Engineer: This site mixes oily side chains, which favor burial, with charged and polar groups that need partners once water is displaced. How can a nanobody satisfy both? The target is mitochondrial Cx9C motif-containing protein 4 from Yarrowia lipolytica.

Target sequence: MAEEEIDYNSQPCHAYACRIQDCLQRSGYNESKCTKLIDELYECCAKFYMSKGEDARSTSCPKPNLLKLKIQQRESKDVDAVLLEFAKK

Starting nanobody: EVQLVESGGGVVQPGGSLRLSCAASGFLDDILFAYWYRQAAGIERELIASIFGDGSTYYVDSVKGRFTISRDNSENTMYLQMNSLRAEDTGLYYCATLRFTPSGLAQVWGQGTLVTVSS

Predicted structure:
């Protein structure tokens, strides 16, 4: 499950979802202790949409509009300028 | 406005089987994964099974091979098939989902259904 295996026809970013589940289970579902892993998922999902287009879907990723909101809510110094450009569109 | 309702709990003999259901009301968008927990009296809740959006599953060792989590796409319902039940499986069984929201990841829990395994 934790093995990073990417099949271009499979569910992108699934490995990041698994890491979040492991972290939440260890922390009694205290999201604040898993923020870095959740941010890593958001970054993976943004790259997925930038690569495949916003009509693509992954079950491990929020829909594009929600993802853009989450990226915008982060402080600008913590977010790559390319990802901020994606979120503005 | 999403609610989860568990059903299917009851009293069963050791070695017996039960099938728990978890029905969702309302729209379930942006679900990252769904899961079953159980809680015995005086003990913390224990995650026992998860199902991800892609259908992949996870089980803790104590239920692996005996319990099966599944989902009915047409009924917006998740199930836990419990076989070869033991006294230590007695407890309150909760279903839950984790979904993306504008404020972060949000959990929705059901009220629980009681499973009692006793001779």
């Amino acid at each position: 499950m934790a093995e990073e295996e990417i099949d271009y026809n499979s569910q992108p970013c699934h490995a990041y979802a698994c890491r979040i589940q492991d972290c939440l289970q260890r922390s009694g579902y205290n999201e604040s202790k898993c923020t870095k892993l959740i941010d890593e998922l958001y970054e993976c999902c943004a790259k997925f949409y930038m690569s495949k287009g916003e009509d693509a879907r992954s079950t491990s990723c929020p829909k594009p509009n929600l993802l853009k909101l989450k990226i915008q809510q982060r402080e600008s110094k913590d977010v790559d300028a390319v990802l901020l450009e994606f979120a503005k569109k | 406005e999403v609610q989860l309702v568990e059903s299917g709990g009851g009293v069963v003999q050791p070695g017996g089987s039960l099938r728990l259901s978890c029905a969702a009301s309302g729209f379930l968008d942006d679900i990252l994964f769904a899961y079953w927990y159980r809680q015995a009296a005086g003990i913390e809740r224990e995650l026992i099974a998860s199902i991800f959006g892609d259908g992949s599953t996870y089980y803790v060792d104590s239920v692996k091979g005996r319990f099966t989590i599944s989902r009915d796409n047409s009924e917006n319902t998740m199930y836990l098939q419990m076989n070869s039940l033991r006294a230590e499986d007695t407890g309150l069984y909760y279903c839950a989902t984790l979904r993306f929201t504008p404020s972060g990841l949000a959990q929705v829990w059901g009220q629980g259904t009681l499973v009692t395994v006793s001779s």

Analyst: We can compare each variant with the parent, meaning the best design so far. All structures and binding changes are computed, not measured, and reflect how a predictive model rates each interface. Numbering runs sequentially along each chain, without an antibody scheme.

Engineer: What does D30W+P102Y do, in CDR1 and CDR3?

Analyst: It is predicted to be harmful. In the parent, binder D30 hydrogen-bonds to the backbone of target K63, while P102 rests against target L66 and L69 and bonds through its backbone to K70 and Q73. The variant cannot be placed reliably, so its contacts are unknown. The bulky rings may not fit, but neither mutation can be singled out.

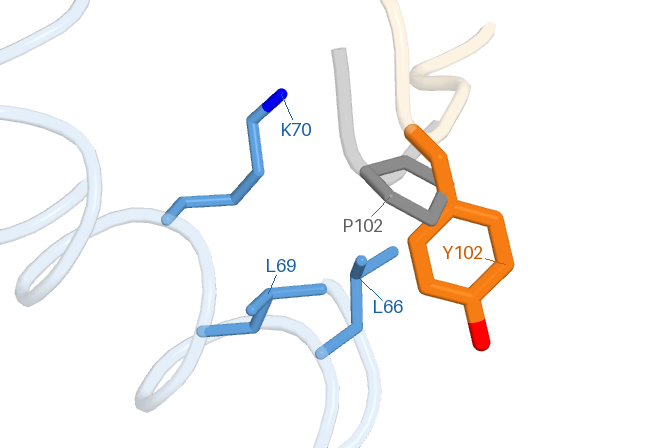
P102Y is shown with the old side chain gray, the new one orange, and target L66, L69 and K70 blue. Here and below, any dashes link polar atoms that lie close in one sampled model; only those that persist from model to model count as bonds in the text.

Engineer: And Y58L, in CDR2?

Analyst: The modelled interaction is essentially unchanged. The tyrosine lies against target M1, whereas leucine only grazes target Q21. That suggests the ring's contact contributes little.

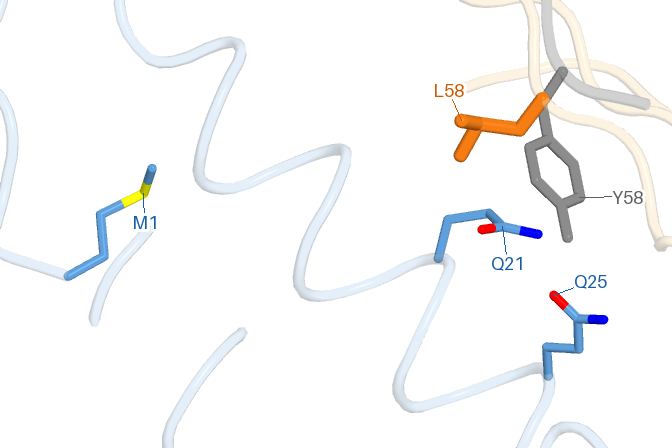
Y58L is shown with target M1, Q21 and Q25.

Engineer: How about L105N, putting a polar side chain in CDR3?

Analyst: It is predicted to be harmless, with no gain. Leucine touches target E31 and I38, and its backbone bonds to E31. Asparagine hydrogen-bonds to target E31, Y42 and K70 but gives up I38. The new bonds may merely repay the lost hydrophobic contact and the cost of shedding water.

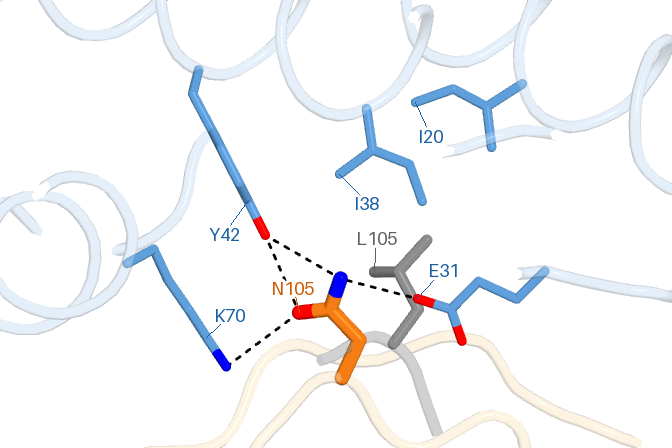
L105N appears among target I20, E31, I38, Y42 and K70.

Engineer: What happens with D30Y?

Analyst: Predicted binding stays about level. Tyrosine trades the bond to the target K63 backbone for contact along R57, S58, T59 and K63. The pose shifts, and binder D29 loses its salt bridge to K63 while gaining a bond to that backbone, so gains and losses may cancel.

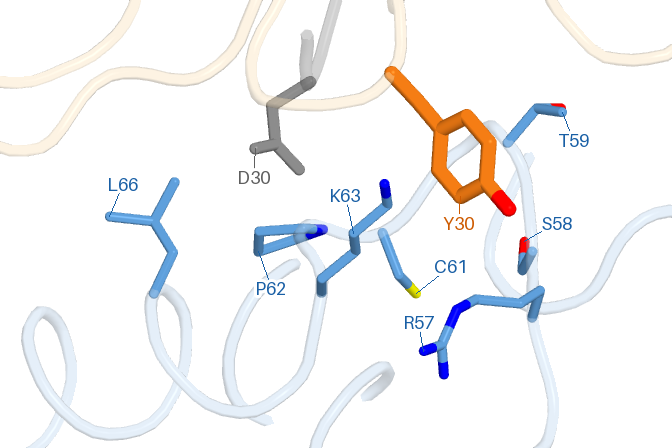
D30Y is shown beside target R57, S58, T59 and K63.

Engineer: And D54H, in CDR2?

Analyst: This mutation is predicted to be harmless but no improvement. Aspartate touches target Q11, hydrogen-bonds to H14 and bonds through its backbone to T59. Histidine keeps the H14 bond and lies against target Y8, Q11 and H14, but the T59 bond goes, as does the one from binder S50 to target Q21.

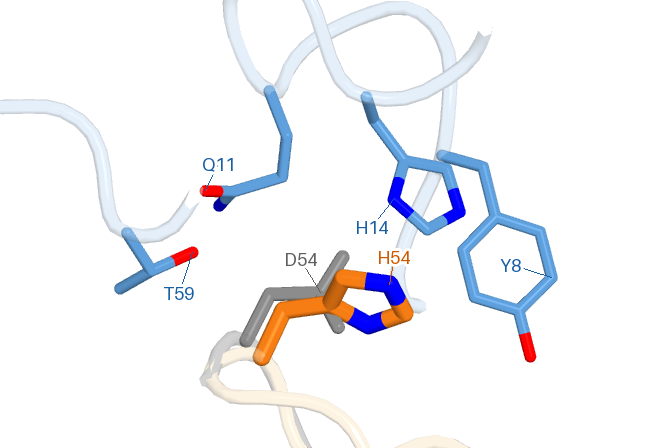
D54H is drawn with target Y8, Q11, H14 and T59.

Engineer: What about D54T?

Analyst: The modelled interaction gets slightly stronger, and this becomes the parent. Threonine retains the contact with target Q11 and the H14 bond, and also nestles against H14, though the T59 bond is lost. Its hydroxyl and methyl groups may suit a histidine that offers both a bonding partner and a flat face.

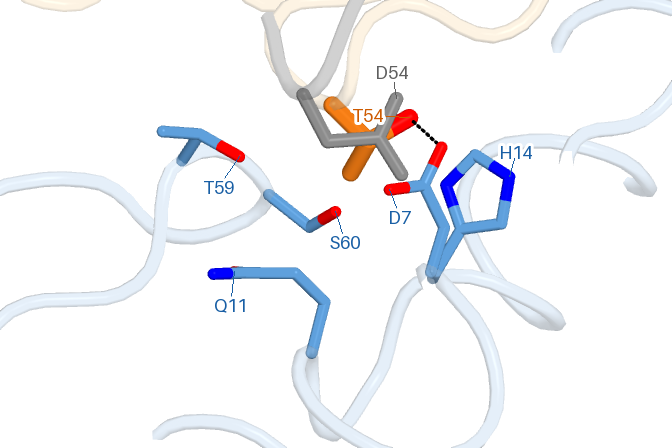
D54T is shown near target Q11, H14 and T59.

Engineer: How does T54N+P102H fare?

Analyst: The pair is predicted to be harmful. Asparagine holds on to target H14 and regains the backbone bond to T59, but loses Q11. Binder H102 still touches target L66 and L69 and keeps the backbone bond to K70, but not Q73. Losing proline's rigidity could matter, although this variant cannot separate the mutations.

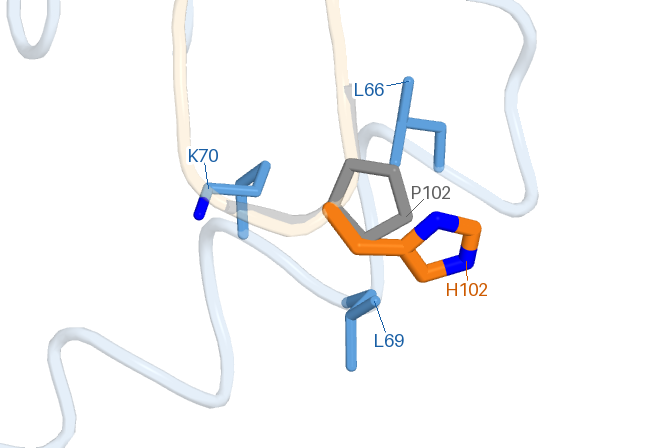
P102H appears with target L66, L69 and K70.

Engineer: What of F33Q+G104K, in CDR1 and CDR3?

Analyst: The modelled interaction gets weaker. In the parent, F33 leans on target Q21, and G104 just brushes target E31 and K70. No dependable arrangement emerges for the variant. Removing an aromatic surface or crowding the glycine's position could each be responsible.

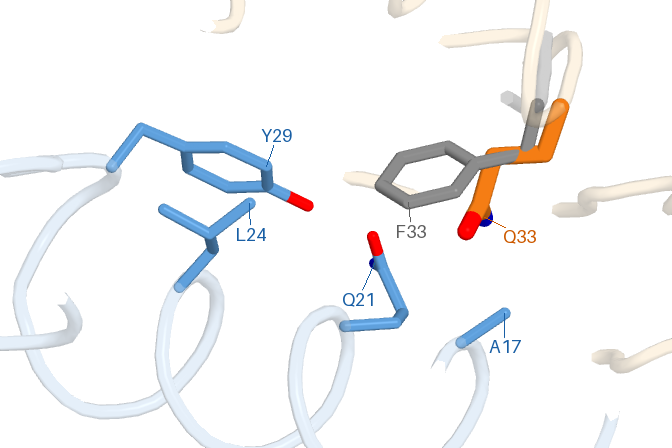
F33Q is shown with target A17, Q21, L24 and Y29.

Engineer: And T54N alone?

Analyst: It is predicted to be harmless, and the parent keeps threonine. Asparagine preserves the contacts with target Q11 and H14, adding a bond to Q11 and a backbone bond to T59. This points to P102H, alone or in combination, as the likelier problem in the earlier pair.

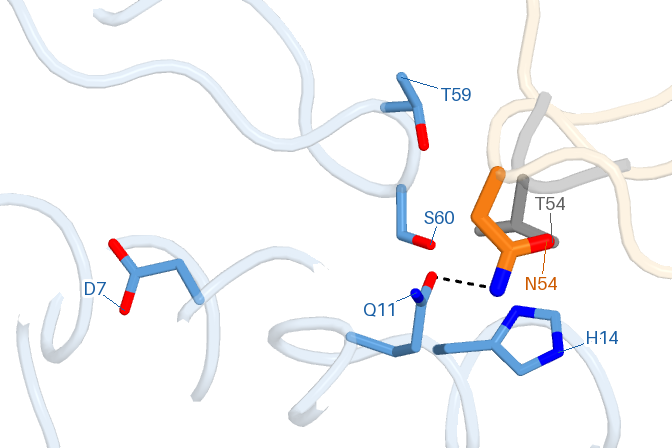
T54N is drawn near target Q11, H14 and T59.

Engineer: What does F52A+Y58R do in CDR2?

Analyst: It is predicted to be helpful and is carried forward. Phenylalanine covers target M1, H14, A17, C18 and Q21, while alanine hardly reaches H14. Arginine replaces a loosely engaged tyrosine and forms a salt bridge with target D22, and binder L98 gains contact with target L24. The charge pair is a plausible cause, but the smaller residue might also let the surfaces settle together. Neither is isolated.

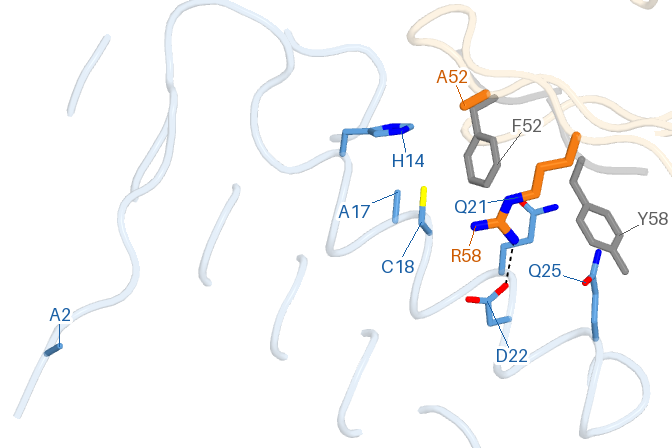
F52A+Y58R is shown with target H14, A17, C18, Q21 and D22.

Engineer: How about D29Q+P102W, in CDR1 and CDR3?

Analyst: The modelled interaction holds steady, so the parent stays. Glutamine loses the salt bridge to target K63 and finds no lasting partner. Tryptophan keeps proline's contact with target L66 and the backbone bond to K70, and extends to N65 and L69. Its larger surface may offset the lost charge pair, so proline does not appear indispensable.

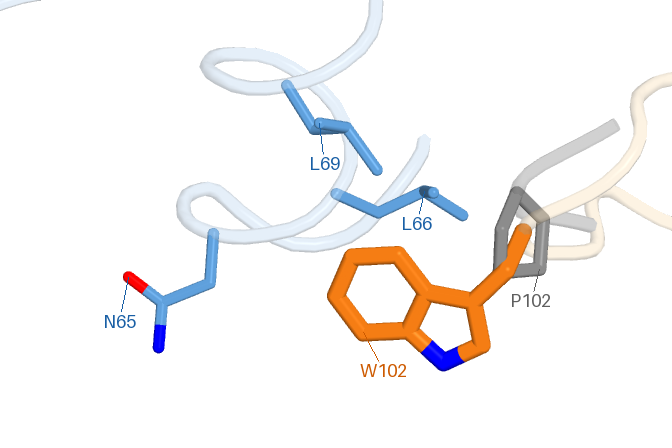
P102W appears beside target N65, L66 and L69.

Engineer: And S103Q, in CDR3?

Analyst: It is predicted to be harmless, without benefit. Serine and glutamine both only skim target K70, suggesting a peripheral position. Binder D29 and D30 lose their links to target K63 at no evident cost.

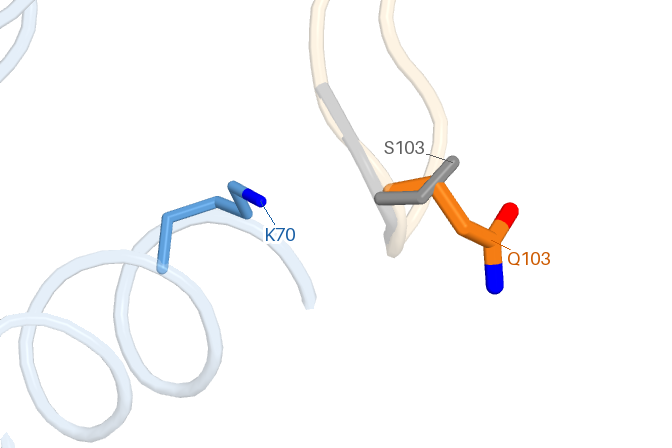
S103Q is shown with target K70.

Engineer: What happens with T101W+L105N, both in CDR3?

Analyst: The modelled interaction gets much weaker. Threonine has only glancing contact with target L66 and K70, while W101 bonds through its backbone to K70. Asparagine again exchanges target I38 for bonds to Y42 and K70, keeping one to E31. The binder's CDR1 loses its links to target K63 and a contact with A17. Since L105N is tolerated in the starting design, suspicion falls on tryptophan's bulk or the combination, but the contacts do not explain so large a drop.

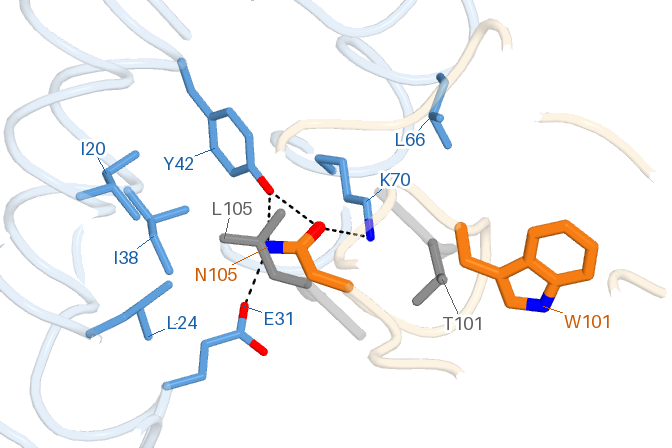
T101W+L105N is drawn with target E31, I38, Y42, L66 and K70.

Engineer: What about Q107R, in CDR3?

Analyst: That is predicted to be slightly helpful, and it joins the parent. Both side chains lie against target Y29. Arginine's flat, positive group can interact favorably with an aromatic ring, but that is an inference: no new contact appears, and backbone-mediated bonds to target T59 and K63 are lost.

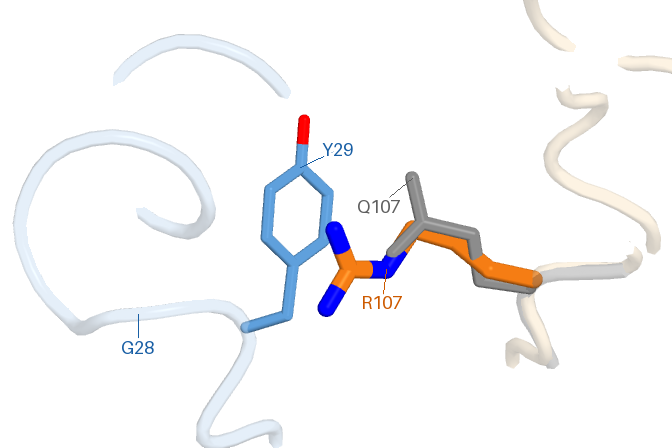
Q107R is shown beside target G28 and Y29.

Engineer: And T54N+R107Q?

Analyst: Together they are predicted to be harmful. Glutamine still touches target Y29. Asparagine stays against target Q11 and H14 and gains a backbone bond to T59, but lacks threonine's bond to H14. Undoing the arginine probably costs something, and the missing H14 bond may add to it.

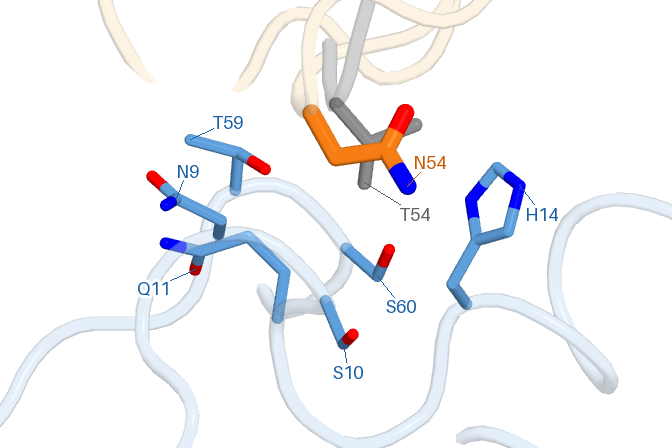
T54N appears with target Q11, H14 and T59.

Engineer: Which design comes out best overall?

Analyst: The one carrying F52A+D54T+Y58R+Q107R. Its modelled interaction is much stronger than the starting design's, with moderate confidence in the predicted interface.

Final sequence: EVQLVESGGGVVQPGGSLRLSCAASGFLDDILFAYWYRQAAGIERELIASIAGTGSTRYVDSVKGRFTISRDNSENTMYLQMNSLRAEDTGLYYCATLRFTPSGLARVWGQGTLVTVSS

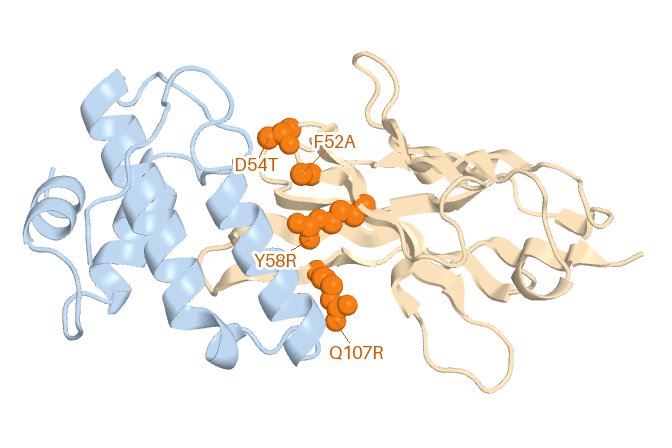
The whole complex shows the target in pale blue and the binder in pale orange, with F52A+D54T+Y58R+Q107R as orange spheres.

Engineer: So what does this target want from a binder?

Analyst: In CDR2, the predictions favor arginine at 58 facing target D22, together with a small residue at 52. They slightly favor a compact, neutral hydrogen-bonding residue such as threonine at binder position 54 against target H14, and arginine at 107 against target Y29.

Nonpolar binder residues supply much of the remaining contact. L32 and F33 meet target A17, L98 meets target L24, and L105 meets target I38. Binder F100, which no variant changes, sits among target L41, S60, C61 and P62, while P102 rests on target L66. Around them, binder D29 pairs with target K63, and binder Y35 and Y37 hydrogen-bond to target Q21 and Y29, respectively.

The predictions disfavor T101W+L105N most, and also D30W+P102Y, F33Q+G104K, and T54N combined with P102H or R107Q, all warnings about pairs rather than single residues. Extra bulk or extra hydrogen bonds often bring no predicted gain, so the favored side chains are those matching their target neighbors in charge and shape.